The target was a DUF1320 domain-containing protein from Pseudomonadota, or possibly one domain of it.

Target sequence: MPYATYADLIDAHDEQYIIQLSDDNKDGIADPAVIAKAIASADADINARISNRFAVPLNPVPALATSLSSLLAIGILYSRRGMDKPDAVKEDVKAAHALLDRIGEGKANWGEASSPTADSTSLDVRMTSQTRVFDRTSLKGF

The site lay mostly on helices, with an acidic stretch around Asp11, a nonpolar patch around Leu71 and another acidic spot at Glu91 and Asp92. The binder was a nanobody, numbered here sequentially along its chain rather than by an antibody scheme.

Starting nanobody: QVQLVESGGGLVQPGRSLRLSCAASGYTISEREAAWYRQAPGKQRELVASINSGGRTNYADSVKGRFTISRDNGKNTVYLQMNSLKPEDTAVYYCNVGLGLYWGQGTQVTVSS

Predicted starting complex, target first:
Amino acid sequence: MPYATYADLIDAHDEQYIIQLSDDNKDGIADPAVIAKAIASADADINARISNRFAVPLNPVPALATSLSSLLAIGILYSRRGMDKPDAVKEDVKAAHALLDRIGEGKANWGEASSPTADSTSLDVRMTSQTRVFDRTSLKGF
Amino acid sequence: QVQLVESGGGLVQPGRSLRLSCAASGYTISEREAAWYRQAPGKQRELVASINSGGRTNYADSVKGRFTISRDNGKNTVYLQMNSLKPEDTAVYYCNVGLGLYWGQGTQVTVSS
């Protein structure tokens, strides 16, 4: 099962750019096969980083996994055209990979927003303005 | 390094308005997704509104027509204009940017007579 859909991609990124990056037959519409391949590649990247701790594919799909698949798929769309990735996309892909690596190492979780007591402290600490430094410091503690 | 600071919450009477602000530093919000979530006591955190990198917005059905998400790229700030507030809107409101990568600490909104 894909972790994300085309709708998830356009909820995240300007659709005009998604179309530009995926409209191989130039009919003004994102090519569904190009989109599906980008998402599948993003999901494979996620699975490879987490499979030592989680059964893959994820089921049910956590909301964070959908978001990270969307972000990674957008990065893949830029790379396939040989276009310069915006700095924002490059930075966020790097941050997404770092988060996935921590999840696969048991040093972060999927941040399910179902229980604020159990999940909110981990999610908020790891996902706030201090994430990069605290992630490194937290890892030292183990 | 990345810091999100929410403000504008408070106690208000039903039918009144509030405007929440989320000022970002160390992370540029232009051409990125941003969102507001809320969490009432004993409930799961839920999406309230989002704005994608191109400016397209989405809203939870419960707030459509009453709330408006926007951003000011020059101030690197995301806003939530909340009109016609109801007691059911009482919650901690969280700013989120980068599709879940970064979260603010939250600001309390309480709507009560």

All structures were modelled, and every verdict on binding came from a computed assessment of the interface, not an experiment.

## Round 1: position 56

Proline went in place of Arg56, a CDR2 residue that rested against the target's Ile10 and formed a salt bridge with Asp11. The change was predicted to weaken binding and was dropped. Pro56 made no lasting contact, probably because its short, uncharged ring could neither reach the target nor pair with the aspartate.

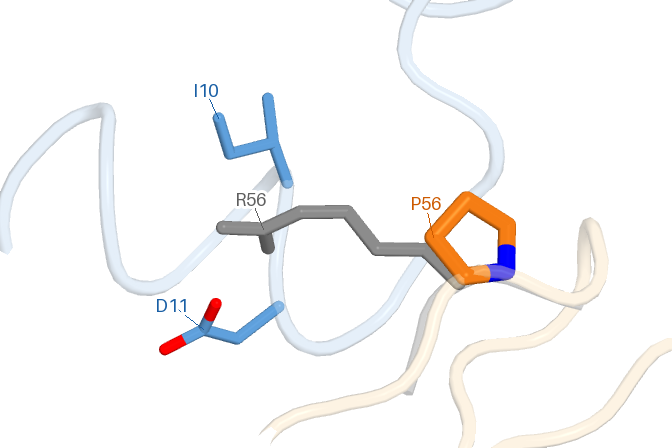
Proline in place of Arg56 near the target's Ile10 and Asp11, with the old side chain gray, the new one orange and target residues blue. Only one of the repeated predictions is pictured each time, with dashes for its possible hydrogen bonds; the discussion ignores those that don't recur across predictions.

## Round 2: position 58

Lysine was tried in place of Asn58 in CDR2, which hydrogen-bonded to the target's Asp11. Predicted affinity rose, and this design became the running best. Lys58 lay against Asp11 and formed a salt bridge with it, so a second positive charge at this aspartate likely explained the gain. The pose also moved, bringing the binder's Trp103 onto the target's Ala113 and taking Arg56 off Ile10.

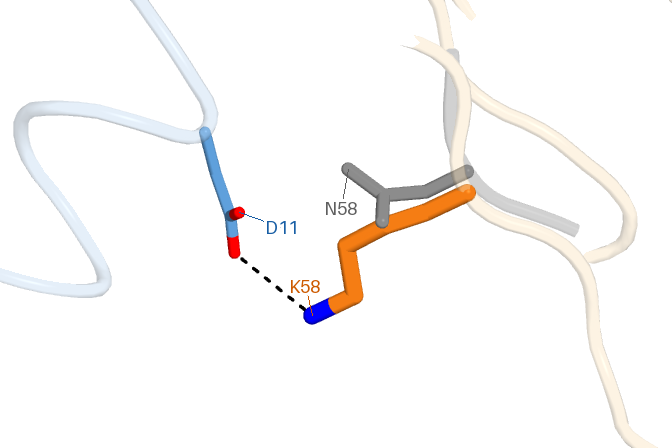
Lysine in place of Asn58, with the target's Asp11.

## Round 3: position 98

In CDR3, leucine went in place of Gly98, which only grazed the target's Leu71. Computed binding went down, so glycine stayed. Leu98 packed against the target's Leu71 and Asp92, but the binder's Tyr27 lost its hydrogen bond to Asp92, and both Tyr27 and Leu101 came away from that residue. The added bulk seemed to displace useful partners of a charged group.

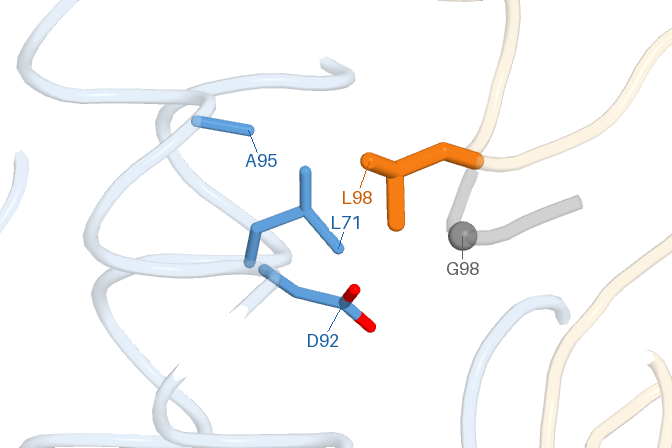
Leucine in place of Gly98, with the target's Leu71, Asp92 and Ala95.

## Round 4: position 100

Threonine was put in place of Gly100, a CDR3 residue in faint contact with the target's Ala113. This variant scored below the running best in predicted binding and was set aside. Thr100 met the target's Ser67, while the binder's Leu101 left Ala95 and its Trp103 left Ala113. The loop may have needed glycine's small size or backbone freedom to seat its neighbors.

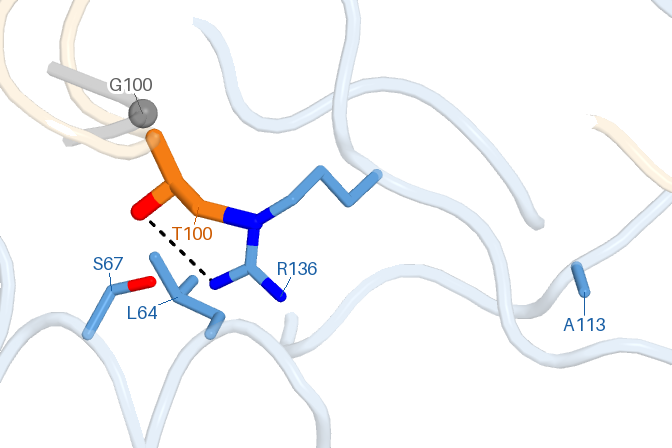
Threonine in place of Gly100, with the target's Leu64, Ser67, Ala113 and Arg136.

## Round 5: position 32

Lysine went in place of Arg32 in CDR1. The arginine formed salt bridges with the target's Glu91 and Asp92, lay against Ala88 and hydrogen-bonded to its backbone. The lysine variant was predicted to bind worse and was not kept. It retained both salt bridges but lost the backbone hydrogen bond, suggesting that arginine's broad guanidinium group supplied more than charge.

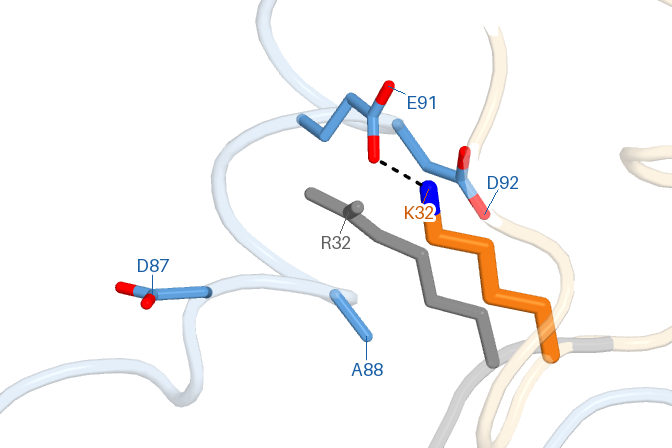
Lysine in place of Arg32, with the target's Asp87, Ala88, Glu91 and Asp92.

## Round 6: position 33

Histidine was tried in place of Glu33, a CDR1 residue resting on the target's Ala12. Computed binding went up, and His33 joined Lys58 in the running best. The histidine touched the same alanine, and the binder's Trp103 left the target's Ala113, so the contacts did not explain the gain. Removing a negative charge near an acidic stretch of the target was one possible reason.

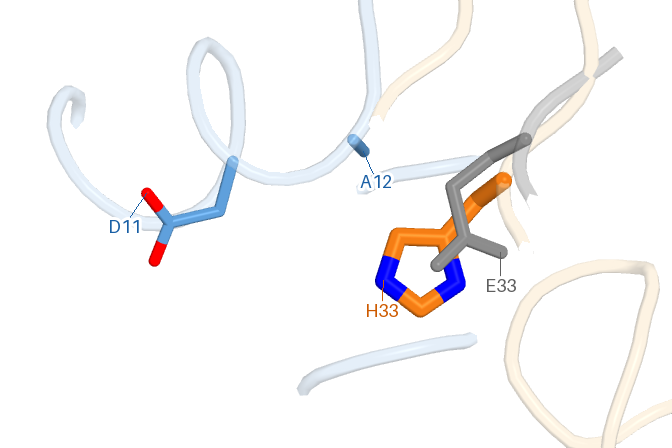
Histidine in place of Glu33, with the target's Asp11 and Ala12.

## Round 7: position 31

Phenylalanine went in place of Glu31, a CDR1 residue with no consistent target contact. Predicted affinity stayed about level, and the glutamate was retained. Phe31 found no partner either, which probably explained why trading a charge for an aromatic ring mattered so little.

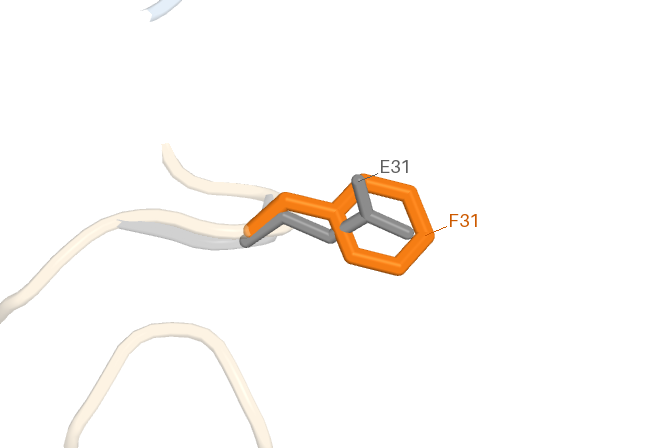
Phenylalanine in place of Glu31, with no target residue near enough to draw.

## Round 8: position 52

Lysine was put in place of Asn52 in CDR2, which hydrogen-bonded to the backbone of the target's Ile10 and His13 and packed against Asp11 and Ala12. Predicted affinity fell sharply, and the change was discarded. Lys52 gained a salt bridge to Asp11 but lost both backbone bonds, and the binder's neighboring Ser53 lost its hydrogen bonds to Ala12 and His13. The short amide apparently held CDR2 against the target in a way a long, charged side chain could not.

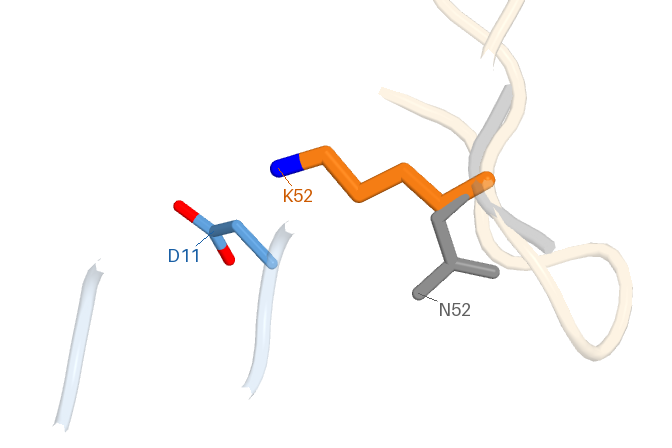
Lysine in place of Asn52 beside the target's Asp11, with the old binder laid onto the new pose.

## Round 9: position 32

Glutamine went in place of Arg32, the binder's link to the target's Ala88, Glu91 and Asp92. Computed binding dropped steeply, so arginine stayed. Gln32 only touched Ala88, with neither the salt bridges nor the backbone hydrogen bond. Together with the milder loss for lysine, this suggested that positive charge mattered greatly here and that arginine's hydrogen bonding added to it.

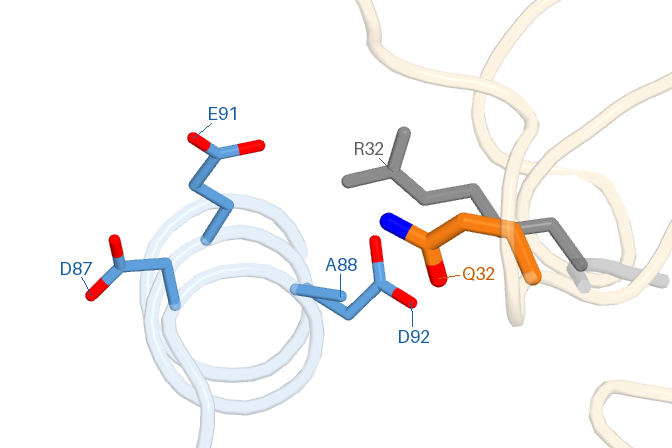
Glutamine in place of Arg32, with the target's Asp87, Ala88, Glu91 and Asp92.

## Round 10: position 52

Methionine was tried in place of Asn52, which bonded to the target's backbone at Ile10 and His13. The result scored far below the running best in predicted binding and was dropped. Met52 touched only Asp11, and the binder's Ser53 again lost its bonds to Ala12 and His13. Charged and nonpolar replacements had disrupted the same network, pointing to the loss of the compact amide as the likely cause.

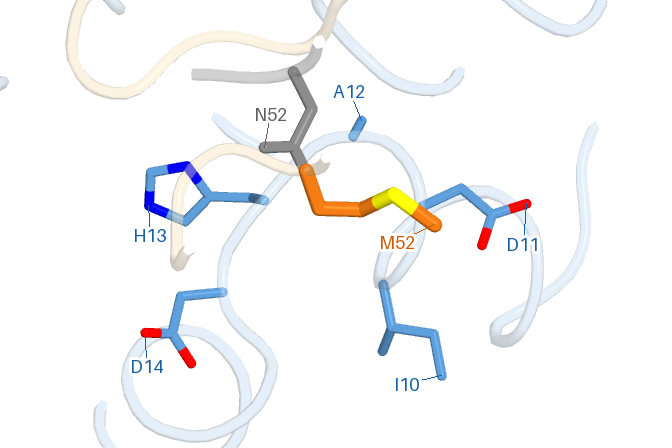
Methionine in place of Asn52, with the target's Ile10 through Asp14.

## Round 11: position 99

Tryptophan went in place of the binder's Leu99, which sat in CDR3 against the target's Ala12 and Leu71. This was predicted to weaken binding, and leucine was kept. Trp99 spread further, adding the target's Asp11, Ser67 and Ser70, but the binder's Asn52 lost its bond to the His13 backbone. The large ring may have nudged CDR2 out of position while gaining mostly polar neighbors.

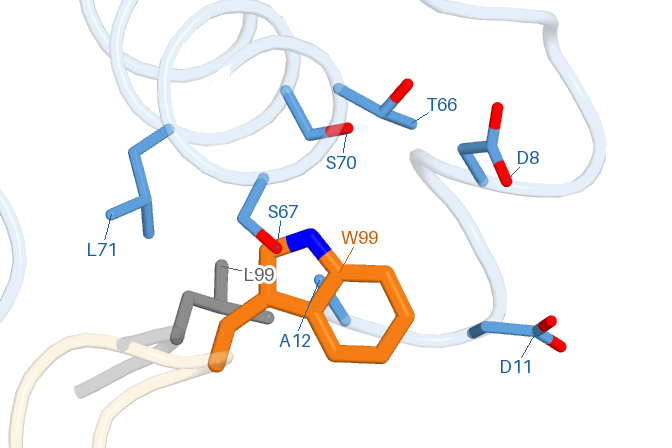
Tryptophan in place of the binder's Leu99, with target residues including Asp11, Ala12, Ser67, Ser70 and Leu71.

## Round 12: position 53

Asparagine was put in place of Ser53 in CDR2. The serine lay against the target's His13 and hydrogen-bonded to it and to the Asp14 backbone, while its own backbone bonded to that of Ala12. The new design was predicted to bind better and became the running best.

Asn53 kept only the Asp14 hydrogen bond but packed against both His13 and Asp14. The binder's Asn52 also settled onto His13, and its Glu31 reached the target's Ala88. A snugger fit along this target loop may have outweighed the lost bonds.

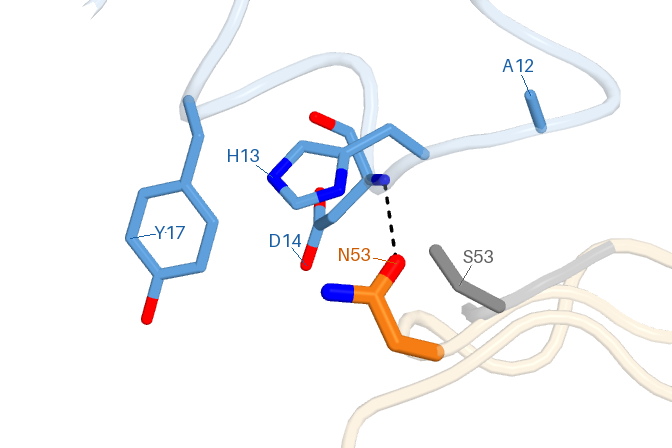
Asparagine in place of Ser53, with the target's Ala12, His13, Asp14 and Tyr17.

## Round 13: position 100

Proline went in place of Gly100, which by now brushed the target's Leu64 and Leu99. Predicted affinity fell, and glycine remained. Pro100 packed against the target's Leu64, Ser67 and Leu68, but the binder's Leu99 came off the target's Leu71. As with threonine, new contacts came at the expense of a neighboring leucine's, again suggesting a need for a small, flexible residue.

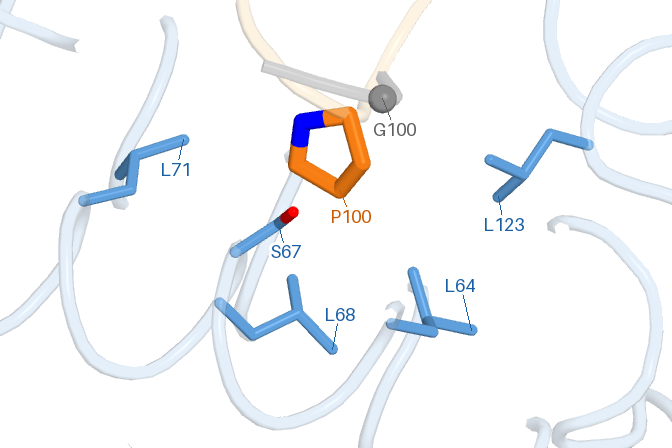
Proline in place of Gly100 near the target's Leu64, Ser67, Leu68 and Leu71, with the old binder laid onto the new pose.

## Round 14: position 53

Arginine was tried in place of Asn53, which lay against the target's His13 and Asp14 and bonded to the Asp14 backbone. Computed binding went down, so asparagine stayed. Arg53 exchanged that bond for a salt bridge with Asp14, and the binder's Arg45 gained another with the target's Glu112. However, Asn52 lost its packing against His13, and Arg56 left Ile10. Close fit seemed to count for more here than charge pairing.

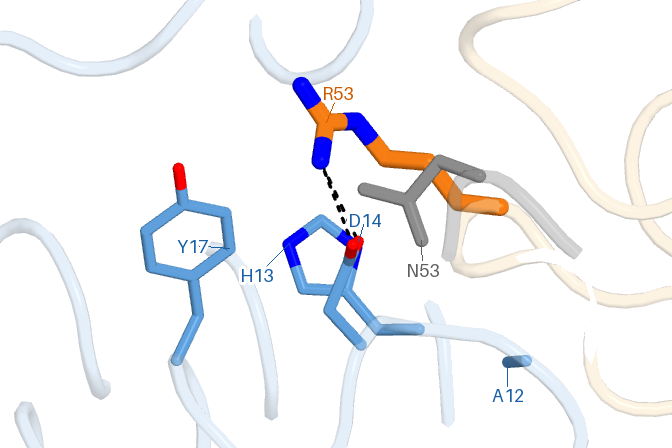
Arginine in place of Asn53, with the target's Ala12, His13, Asp14 and Tyr17.

## Round 15: position 102

Lysine went in place of Tyr102, a CDR3 residue that just skimmed the target's Ala95. Predicted binding was essentially unchanged, and the tyrosine was kept. Lys102 had no stable partner, consistent with a peripheral position. The binder's Tyr27, Arg32 and Leu101 lost some contacts, and it was unclear why this cost so little.

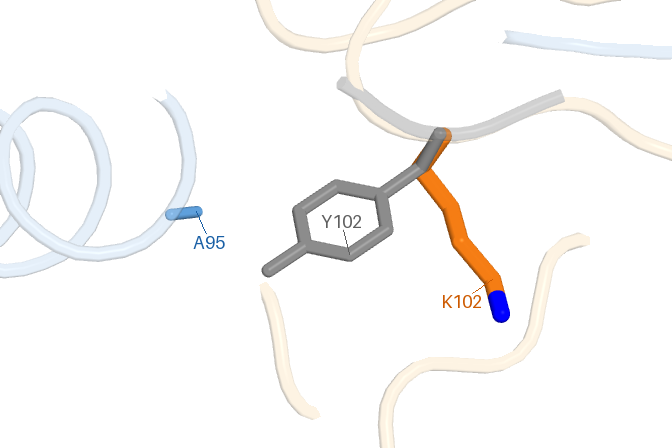
Lysine in place of Tyr102, with the target's Ala95.

## The resulting design

The best design overall came from round 12 and carried His33, Asn53 and Lys58. It was predicted to bind far better than the starting nanobody, and its interface was modelled with confidence.

Final sequence: QVQLVESGGGLVQPGRSLRLSCAASGYTISERHAAWYRQAPGKQRELVASINNGGRTKYADSVKGRFTISRDNGKNTVYLQMNSLKPEDTAVYYCNVGLGLYWGQGTQVTVSS

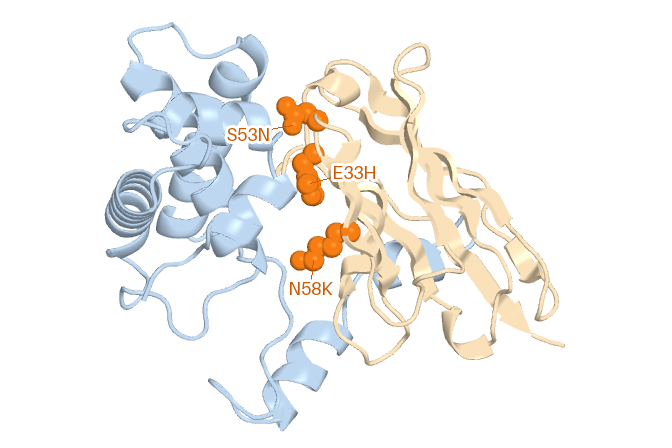
The final complex, with the target pale blue, the binder pale orange and side chains that differ from the start as orange spheres.

## What the predictions favored

The predictions favored positive charge at two acidic spots: arginine at binder position 32 for the target's Glu91 and Asp92, and Arg56 with Lys58 for Asp11. Histidine was preferred to glutamate at position 33, though it had no steady contact in the final model. Along the target's Ile10 to Asp14, compact polar side chains did best, with asparagines at 52 and 53 bonding to the backbone.

In CDR3, the binder's Leu99 and Leu101 covered the target's Leu71, and glycine was preferred beside them at 98 and 100. The binder's Tyr27 added a hydrogen bond to Asp92, while positions 31 and 102 tolerated the replacements tried.

The models argued against removing the charge at 32 or 56, adding bulk at 98 through 100, or placing long side chains at 52 or 53, even for a salt bridge. Every change shifted the pose, and new contacts often came with losses elsewhere.